# A minibinder on the strand edge of a lactamase

The starting design was a minibinder of 69 residues, modelled with its second strand alongside a strand of a lactamase from Candidatus Vogelbacteria. All structures and effects here came from computational prediction, and none was confirmed by experiment.

Target: MVITYYGLACLKVSFGDTVVAVNPIGKGHDVKSARFGADVALISVPTEGFNGQEAVAFGSKEPFVIDGPGEYEYSGIFIKGYESVGPQDQVNTIYSFLLEGIRVVHLGALAVATLPPDVLEEISGADIVVAPAGAEGSLPAKAAAKLAASLESKIIIPVLFGDSKSGLLSEFLAEAGAAARTPIDKLSVKKKDLEGQEAEIVVLQTT

Starting design: MKKKKKRWYVSFRLENEKGEVALMRQIFYASSREEIEEKAREREEELEKQYRRNGRFTKIEIIEIEEEE

Predicted structure:
């Protein structure tokens, strides 16, 4: 599995020829739009910067677009979406999906840390959790780091931390007890490499 | 004093020209069977407009409407 970061909450998650886009960045936002072909696009909130499925309709790929809470299946990919509260009291969808035995949970643009116990149970113990860190009206960085740690994943990936002037990433890392991380261009991981792995925060460089 | 809306599941089957299937079971809020049936038809129309232009899915149908218990 390979994960690359495009800014805001946008991830490209790939395995072989299969590509999942999460919160693709489209045209009309200040951040450069993401442009890659995806088989599936997951949209956590219906706002600019998250709902750019057009940007991931590229090359020979047209995404199956998932834009809300529910259960979805395409091409052996199983996706669950859990309802939560996003910025301006809009619905935020937390996505959980399994790709080649690796479970990824993306918290979206979550703005309220309190989640129903049944949702917490279902999203806990993922291999990878992707957590917003205070930008775009998402959870304040310290609350986000606390929630992410409580989910007991093997890898935590912060998103929505703005630019270096915001200090949001630094706040997130400090709360998680993870001083200074060197951003990396991509995360490349296999299920077997996660067995016995201690929790780790991975900061991805915007592509 | 508005009546609390209930949670409903609406299931869609999307099929491409090769016979590959996507299943989509989405959550909607509605006060009545009539309201959810209207929302389901509106969603089906949105999906058809979205995929008609690019041919990603050529057959889209509602296969179930279920109230959450």
């Amino acid at each position: 599995m390979v994960i690359t970061y495009y800014g805001l909450a946008c991830l490209k998650v790939s395995f072989g020829d299969t590509v999942v886009a999460v919160n693709p960045i489209g045209k009309g936002h200040d951040v450069k739009s993401a442009r890659f072909g995806a088989d599936v696009a997951l949209i956590s909130v219906p706002t600019e910067g998250f709902n750019g499925q057009e940007a991931v309709a590229f090359g020979s790929k047209e995404p199956f677009v998932i834009d809300g809470p529910g259960e979805y299946e395409y091409s052996g990919i199983f996706i669950k979406g859990y309802e939560s509260v996003g910025p301006q009291d809009q619905v935020n969808t937390i996505y959980s999906f399994l790709l080649e035995g690796i479970r990824v949970v993306h918290l979206g643009a979550l703005a309220v840390a309190t989640l129903p116990p049944d949702v917490l149970e279902e999203i806990s113990g993922a291999d990878i959790v992707v957590a917003p860190a205070g930008a775009e009206g998402s959870l304040p960085a310290k609350a986000a780091a606390k929630l992410a740690a409580s989910l007991e994943s093997k890898i935590i990936i912060p998103v929505l931390f703005g630019d270096s002037k915001s200090g949001l990433l630094s706040e997130f890392l400090a709360e998680a007890g993870a001083a200074a991380r060197t951003p990396i261009d991509k995360l490349s991981v296999k299920k077997k490499d996660l067995e016995g792995q201690e929790a780790e925060i991975v900061v991805l460089q915007t592509t | 004093m508005k009546k609390k809306k209930k949670r409903w599941y609406v299931s869609f089957r999307l099929e491409n020209e090769k016979g590959e299937v996507a299943l989509m079971r989405q959550i909607f809020y509605a006060s009545s069977r009539e309201e959810i049936e209207e929302k389901a038809r509106e969603r089906e129309e949105e999906l058809e407009k979205q995929y008609r232009r690019n041919g990603r899915f050529t057959k889209i149908e509602i296969i179930e409407i279920e109230e959450e218990e």

Binder residues L23, R25 and I27 formed backbone hydrogen bonds with target E73, E71 and P69. Binder A22, M24 and F57 gathered around target F64, while binder R7, R25 and R43 made salt bridges with target E83, E71 and D67. Each round applied two substitutions to the best design so far. Below, residues belong to the binder unless marked as the target's.

## 1. R25->N and Q50->V

R25, on the pairing strand, formed a salt bridge with target E71, and Q50, on the helix, grazed target V65. The substitutions lowered predicted affinity.

N25 kept the backbone bond but had no charge to offer target E71, a plausible cause of the decline. V50 made no steady contact, and Q26 lost its hydrogen bond to target Y72.

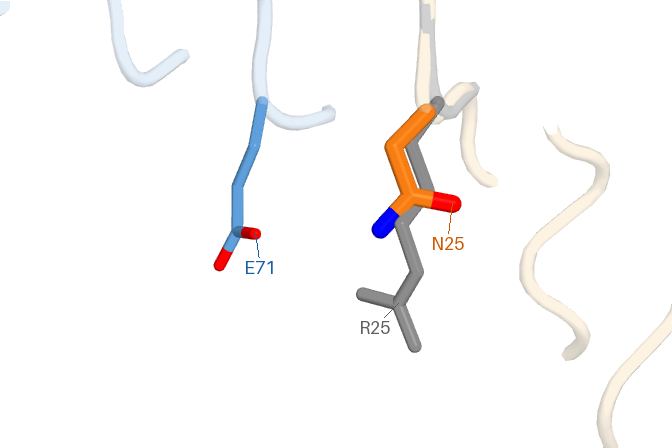
R25->N beside target E71, with the old side chain gray, the new one orange and target residues blue. Only one of the repeated predictions is pictured each time, with dashes for its possible hydrogen bonds; the discussion ignores those that don't recur across predictions.

## 2. R25->H and Y51->I

R25 paired with target E71, and helix residue Y51 hydrogen-bonded to the backbone of target V65. With both replaced, binding was expected to weaken.

H25 retained only the backbone bond, and I51, lacking a hydroxyl, had no lasting contact. N54 also lost its bond to target E62. These polar losses may have outweighed new contacts from R43 and L47.

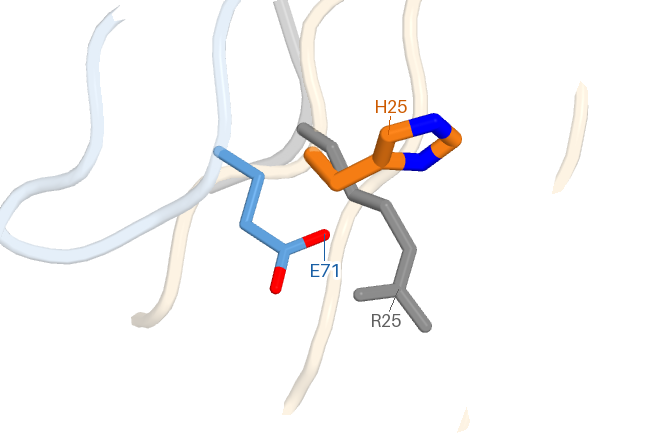
R25->H beside target E71.

## 3. L23->T and Q26->F

On the pairing strand, L23 bonded to target E73 through its backbone, while Q26 hydrogen-bonded to target D67 and Y72. This binder was predicted to bind far more weakly than the best design so far.

T23 preserved the backbone bond. F26 lay against target Y72 but made neither hydrogen bond, and I27 and Y29 lost their bonds to target P69 and E83. The bulky ring may have pried that end of the strand loose.

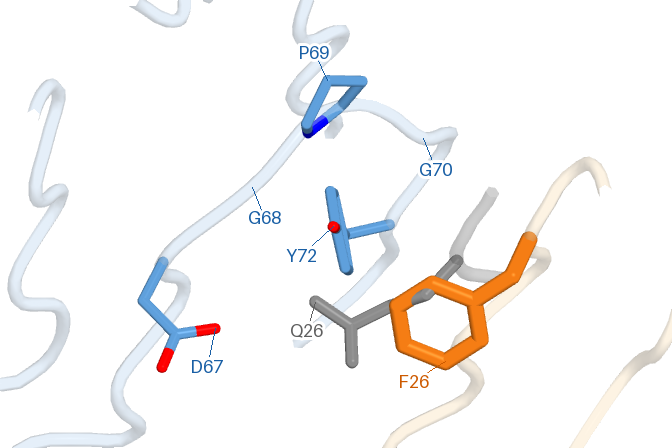
Q26->F with target D67, G68, P69, G70 and Y72.

## 4. R56->E and F57->V

In the loop after the helix, R56 hydrogen-bonded to target Y74 and the backbone of target E62, and F57 rested on target F64. The pair sharply lowered predicted affinity.

E56 put a negative charge near target E62, and the smaller V57 no longer reached the target. Repulsion and lost aromatic contact probably both contributed.

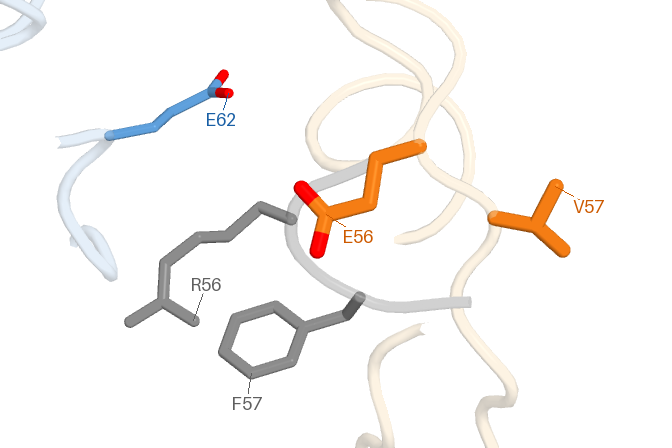
R56->E and F57->V near target E62, with the old binder laid onto the new pose.

## 5. R25->V and R56->Y

R25 supplied the salt bridge to target E71, and R56 engaged target E62 and Y74. Once these substitutions were applied, binding was expected to weaken greatly.

V25 still touched target E71 without the charge pairing, and Y56 touched only target E62. I27 also lost its backbone bond to target P69. Removing two positive charges from an acidic interface may have loosened the whole fit.

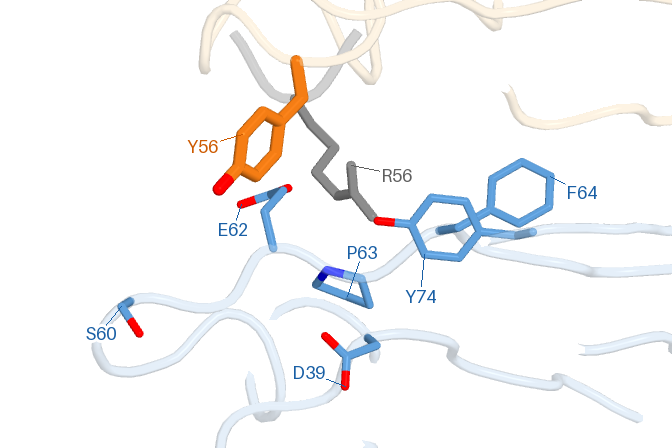
R56->Y with target D39, S60, E62, P63, F64 and Y74.

## 6. I27->V and Y29->L

Toward the end of the pairing strand, I27 lay against target P69 and G70, and Y29 hydrogen-bonded to target E83. The variant was modelled as binding far more weakly than the best design so far.

V27 kept its hold on target P69 but not G70. L29 made no steady contact. Leucine cannot hydrogen-bond to a carboxylate through its side chain, making the lost tyrosine the likelier cause.

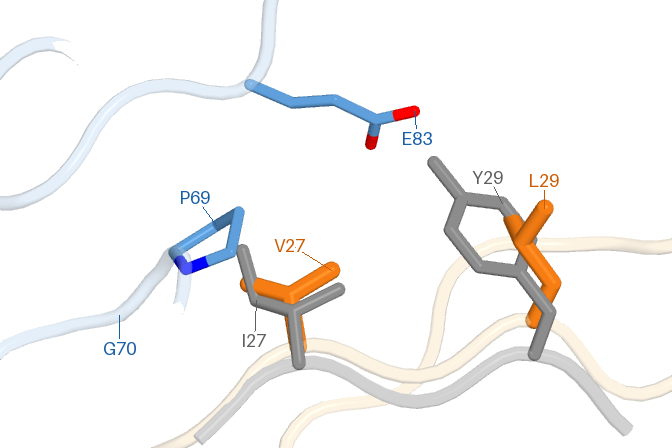
I27->V and Y29->L with target P69, G70 and E83.

## 7. M24->N and F57->K

Strand residue M24 nestled against target F64 and Y72, and loop residue F57 also covered target F64. These changes cut predicted affinity severely.

The complex could not be modelled with confidence, so no new contacts could be assigned. Presumably, polar and charged side chains were poor partners for the aromatic patch.

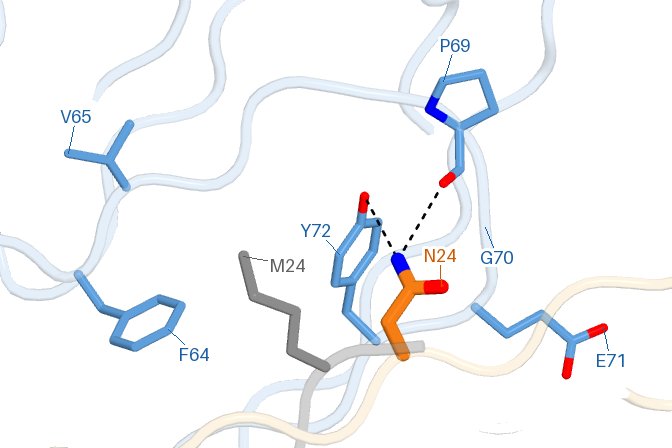
M24->N with target F64, V65, P69, G70, E71 and Y72.

## 8. I27->V and R43->K

I27 touched target P69 and G70, and helix residue R43 formed a salt bridge with target D67. With this pair applied, binding was expected to strengthen, and the variant became the best design so far.

V27 stayed bonded to target P69, and K43 kept the salt bridge. The contacts did not explain the gain, since Q26 lost its bond to target Y72 and E46 came near the like-charged target D67. The tolerance of V27 did point to Y29->L as the trouble in round 6.

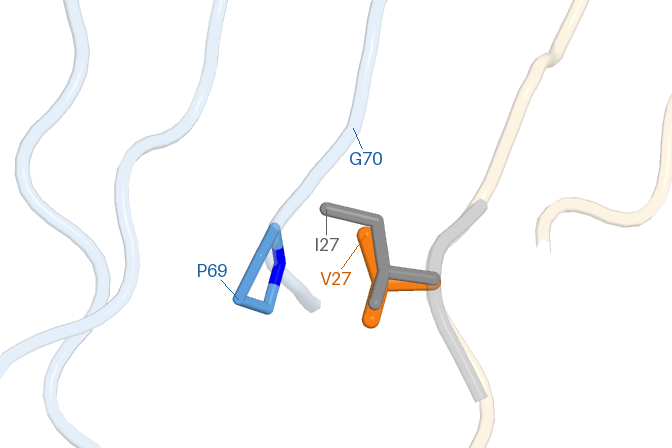
I27->V beside target P69 and G70.

## 9. L23->Q and F57->Y

L23 made its backbone bond to target E73, and F57 now touched both target F64 and Y74. This binder was predicted to bind more weakly than the best design so far.

Q23 maintained the strand pairing, whereas Y57 met only target Y74. The added hydroxyl may have shifted the ring away from target F64.

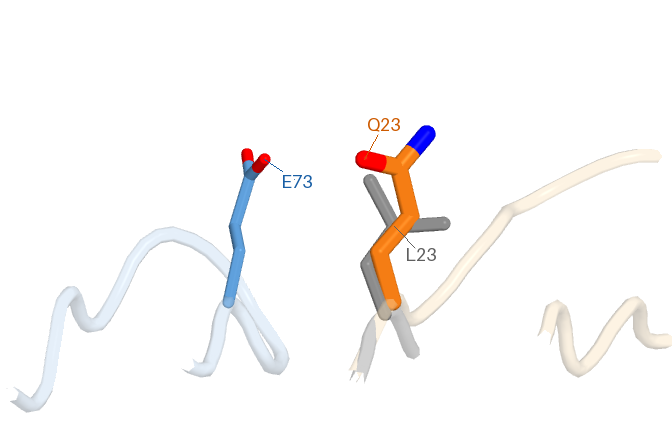
L23->Q beside target E73.

## 10. R25->Y and N54->H

R25 held its salt bridge to target E71, and helix residue N54 hydrogen-bonded to target E62. The substitutions reduced predicted affinity.

H54 reproduced the asparagine's contacts, while Y25 leaned on target E71 with no charge pairing. L14 also slipped off target F64, and R56 loosened against target E62. As with the other replacements of R25, the missing positive charge was a likely factor.

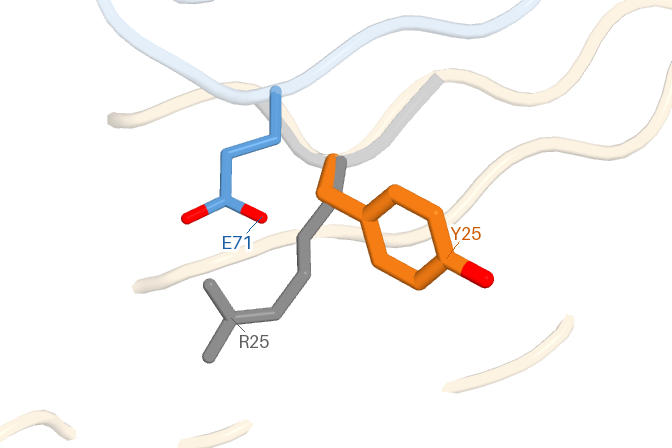
R25->Y beside target E71.

## 11. K43->R and Y51->I

K43 paired with target D67, and Y51 bonded to the backbone of target V65. After these helix substitutions, binding was expected to weaken.

R43 kept the salt bridge, and I51 only brushed target F64. Q50 took over the bond to target V65, but N54 and R56 lost their hydrogen bonds to target E62. The echo of round 2 suggested that isoleucine unsettled this region, although the return to arginine may also have mattered.

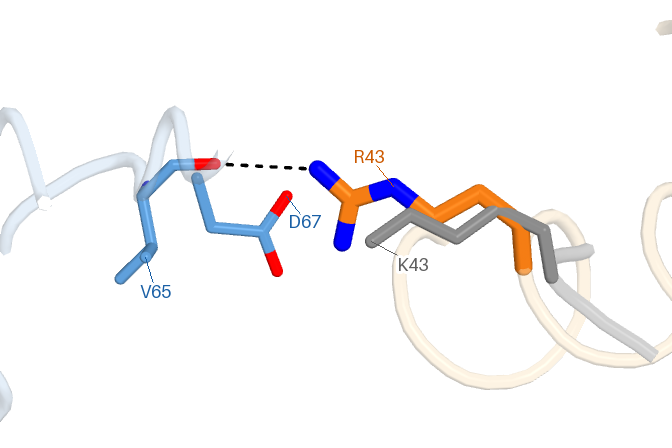
K43->R with target V65 and D67.

## 12. V27->E and Y51->M

V27 was bonded to target P69, and Y51 to the backbone of target V65. The variant was predicted to bind about as strongly as the best design so far, which was retained.

E27 kept the backbone bond but approached the like-charged target E83, and R25 lost its salt bridge. M51 had no steady contact, while Q50 bonded to target V65 and L47 met target F64. Similar gains had not rescued round 11, so the contacts left this tolerance largely unexplained.

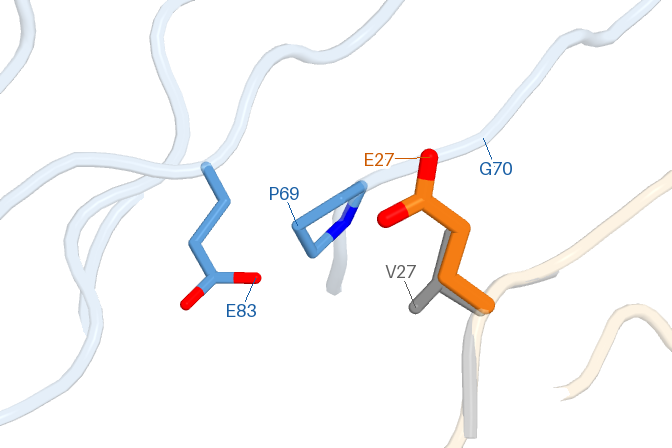
V27->E with target P69, G70 and E83.

## 13. E46->I and R56->Y

Helix residue E46 sat near the like-charged target D67, and R56 hydrogen-bonded to target Y74 and the backbones of target D39 and E62. The pair left predicted affinity about the same and was not carried forward.

I46 made no steady contact, and Y56 touched target E62 and bonded to target Y74. Relief of repulsion may have offset the lost backbone bonds. Alternatively, Y56 was harmless and R25->V had done most of the damage in round 5.

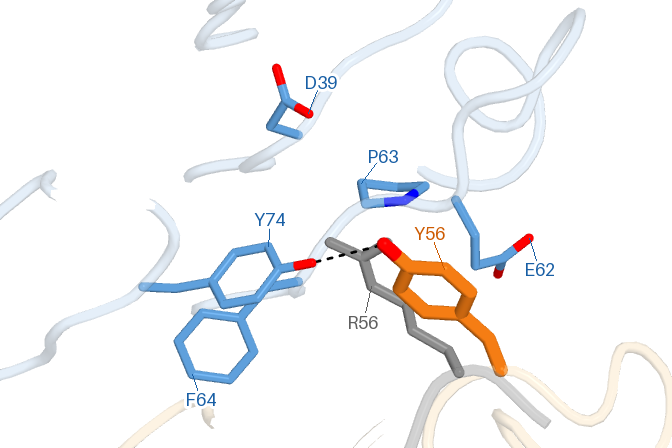
R56->Y with target D39, E62, P63, F64 and Y74.

## 14. R7->Q and R56->I

R7, on the first strand, formed a salt bridge with target E83, and R56 bonded to target D39, E62 and Y74. Binding was expected to remain about unchanged, and neither substitution was kept.

Q7 lost steady contact, while I56 lay against target E62 and Y74 without hydrogen bonds. Neither arginine appeared essential, though opposing effects could have cancelled.

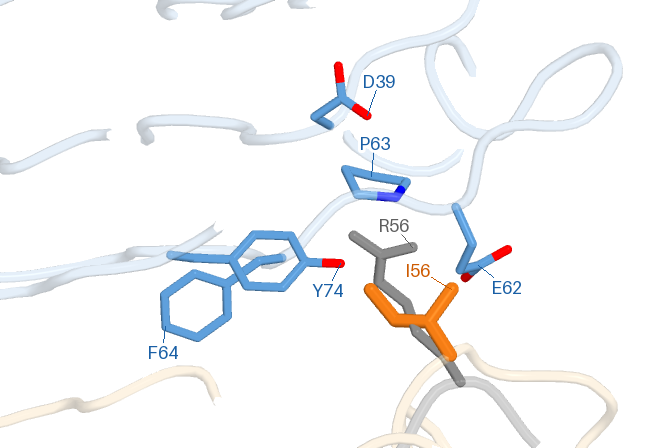
R56->I with target D39, E62, P63, F64 and Y74.

## 15. V27->I and Q50->T

V27 rested on target P69, and Q50 barely reached target V65. This binder was modelled as roughly equal in affinity to the best design so far, which stayed in place.

I27 regained contact with target G70, and T50 had no steady partner. Position 27 seemed to accept either branched side chain, hinting that K43 had contributed more in round 8, though it was never tested alone.

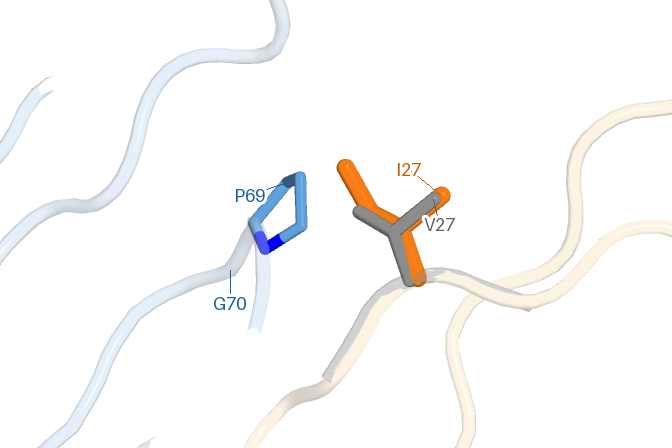
V27->I beside target P69 and G70.

## 16. K18->S and R56->L

Loop residue K18 had no steady target contact, while R56 bonded to target D39, E62 and Y74. The substitutions raised predicted affinity, and this variant became the best design so far.

S18 also stayed clear of the target, and L56 simply lay against target E62. Elsewhere, E20 gained contact with target Y74 and Q26 recovered its hydrogen bond to target Y72. A subtle reseating of the strand may have helped, but neither substitution could be credited alone.

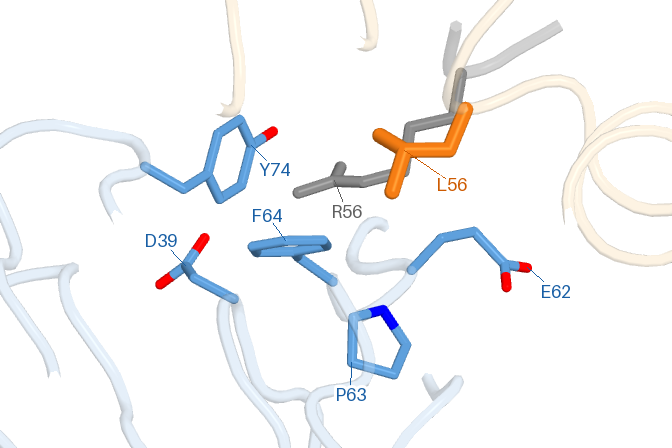
R56->L with target D39, E62, P63, F64 and Y74.

## 17. Y29->H and N54->K

Y29 hydrogen-bonded to target E83, and N54 to target E62. With both replaced, binding was expected to hold about level, and the pair was not adopted.

H29 kept the bond to target E83, as leucine had not, which suggested that a hydrogen-bond donor was what this position needed. K54 still touched target E62 but bonded to the backbone of target A57 instead.

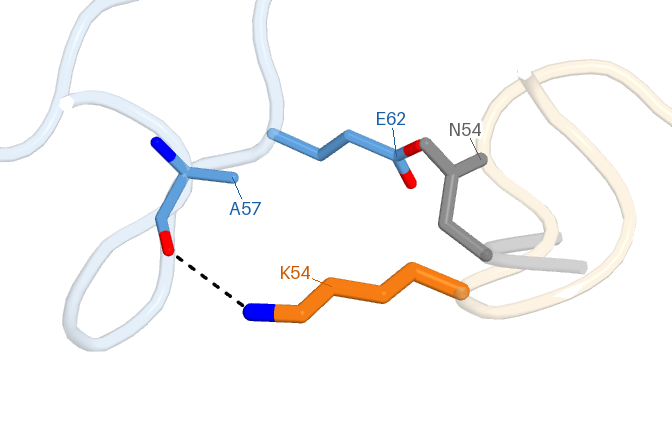
N54->K with target A57 and E62.

## 18. L23->M and L56->E

L23 paired with target E73 through its backbone, and L56 touched target E62. The variant was predicted to bind more weakly than the best design so far.

Both new residues kept those contacts, but E20 left target Y74 and Q26 lost its bond to target Y72. As in round 4, a glutamate beside target E62 was probably unfavorable.

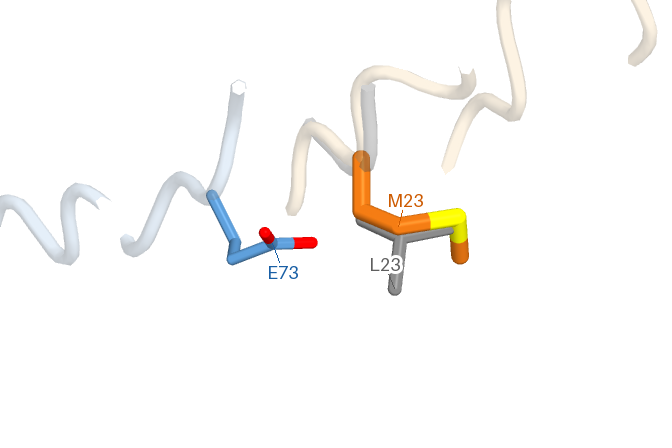
L23->M beside target E73.

## What the predictions favored

The best design overall came from round 16. It carried K18->S, I27->V, R43->K and R56->L, and was predicted to bind far better than the start, with a confidently modelled interface.

Final design: MKKKKKRWYVSFRLENESGEVALMRQVFYASSREEIEEKAREKEEELEKQYRRNGLFTKIEIIEIEEEE

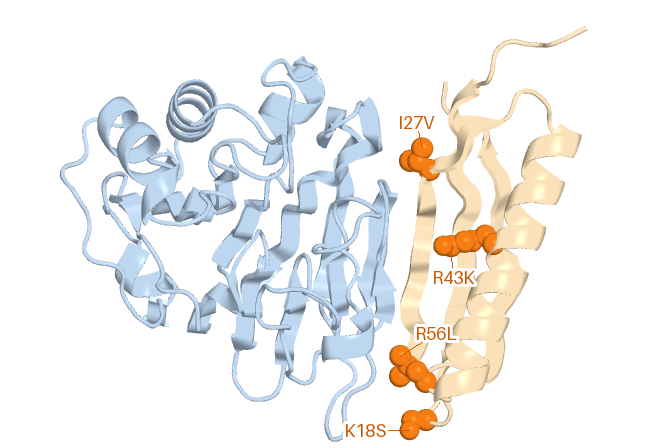
The final complex, with the target pale blue, the binder pale orange and side chains that differ from the start as orange spheres.

Because substitutions came in pairs, the preferences at single positions remained inferences. The predictions favored a strand paired with target E73, E71 and P69 through binder positions 23, 25 and 27, with hydrophobic M24 and F57 covering target F64 and its aromatic neighbors. Around this core, they favored arginine at 25 for target E71, glutamine at 26 for target D67 and Y72, a hydrogen-bond donor at 29 for target E83, and a positive residue at 43, possibly best as lysine, for target D67.

Positions 27 and 54 were more permissive, and 56 accommodated uncharged side chains, with leucine in the best design. Every replacement of L23 came in a round with weaker predicted binding, although its backbone bond survived. The predictions argued against glutamate at 56, isoleucine at 51, a bulky ring at 26, leucine at 29, and smaller or more polar replacements for M24 and F57.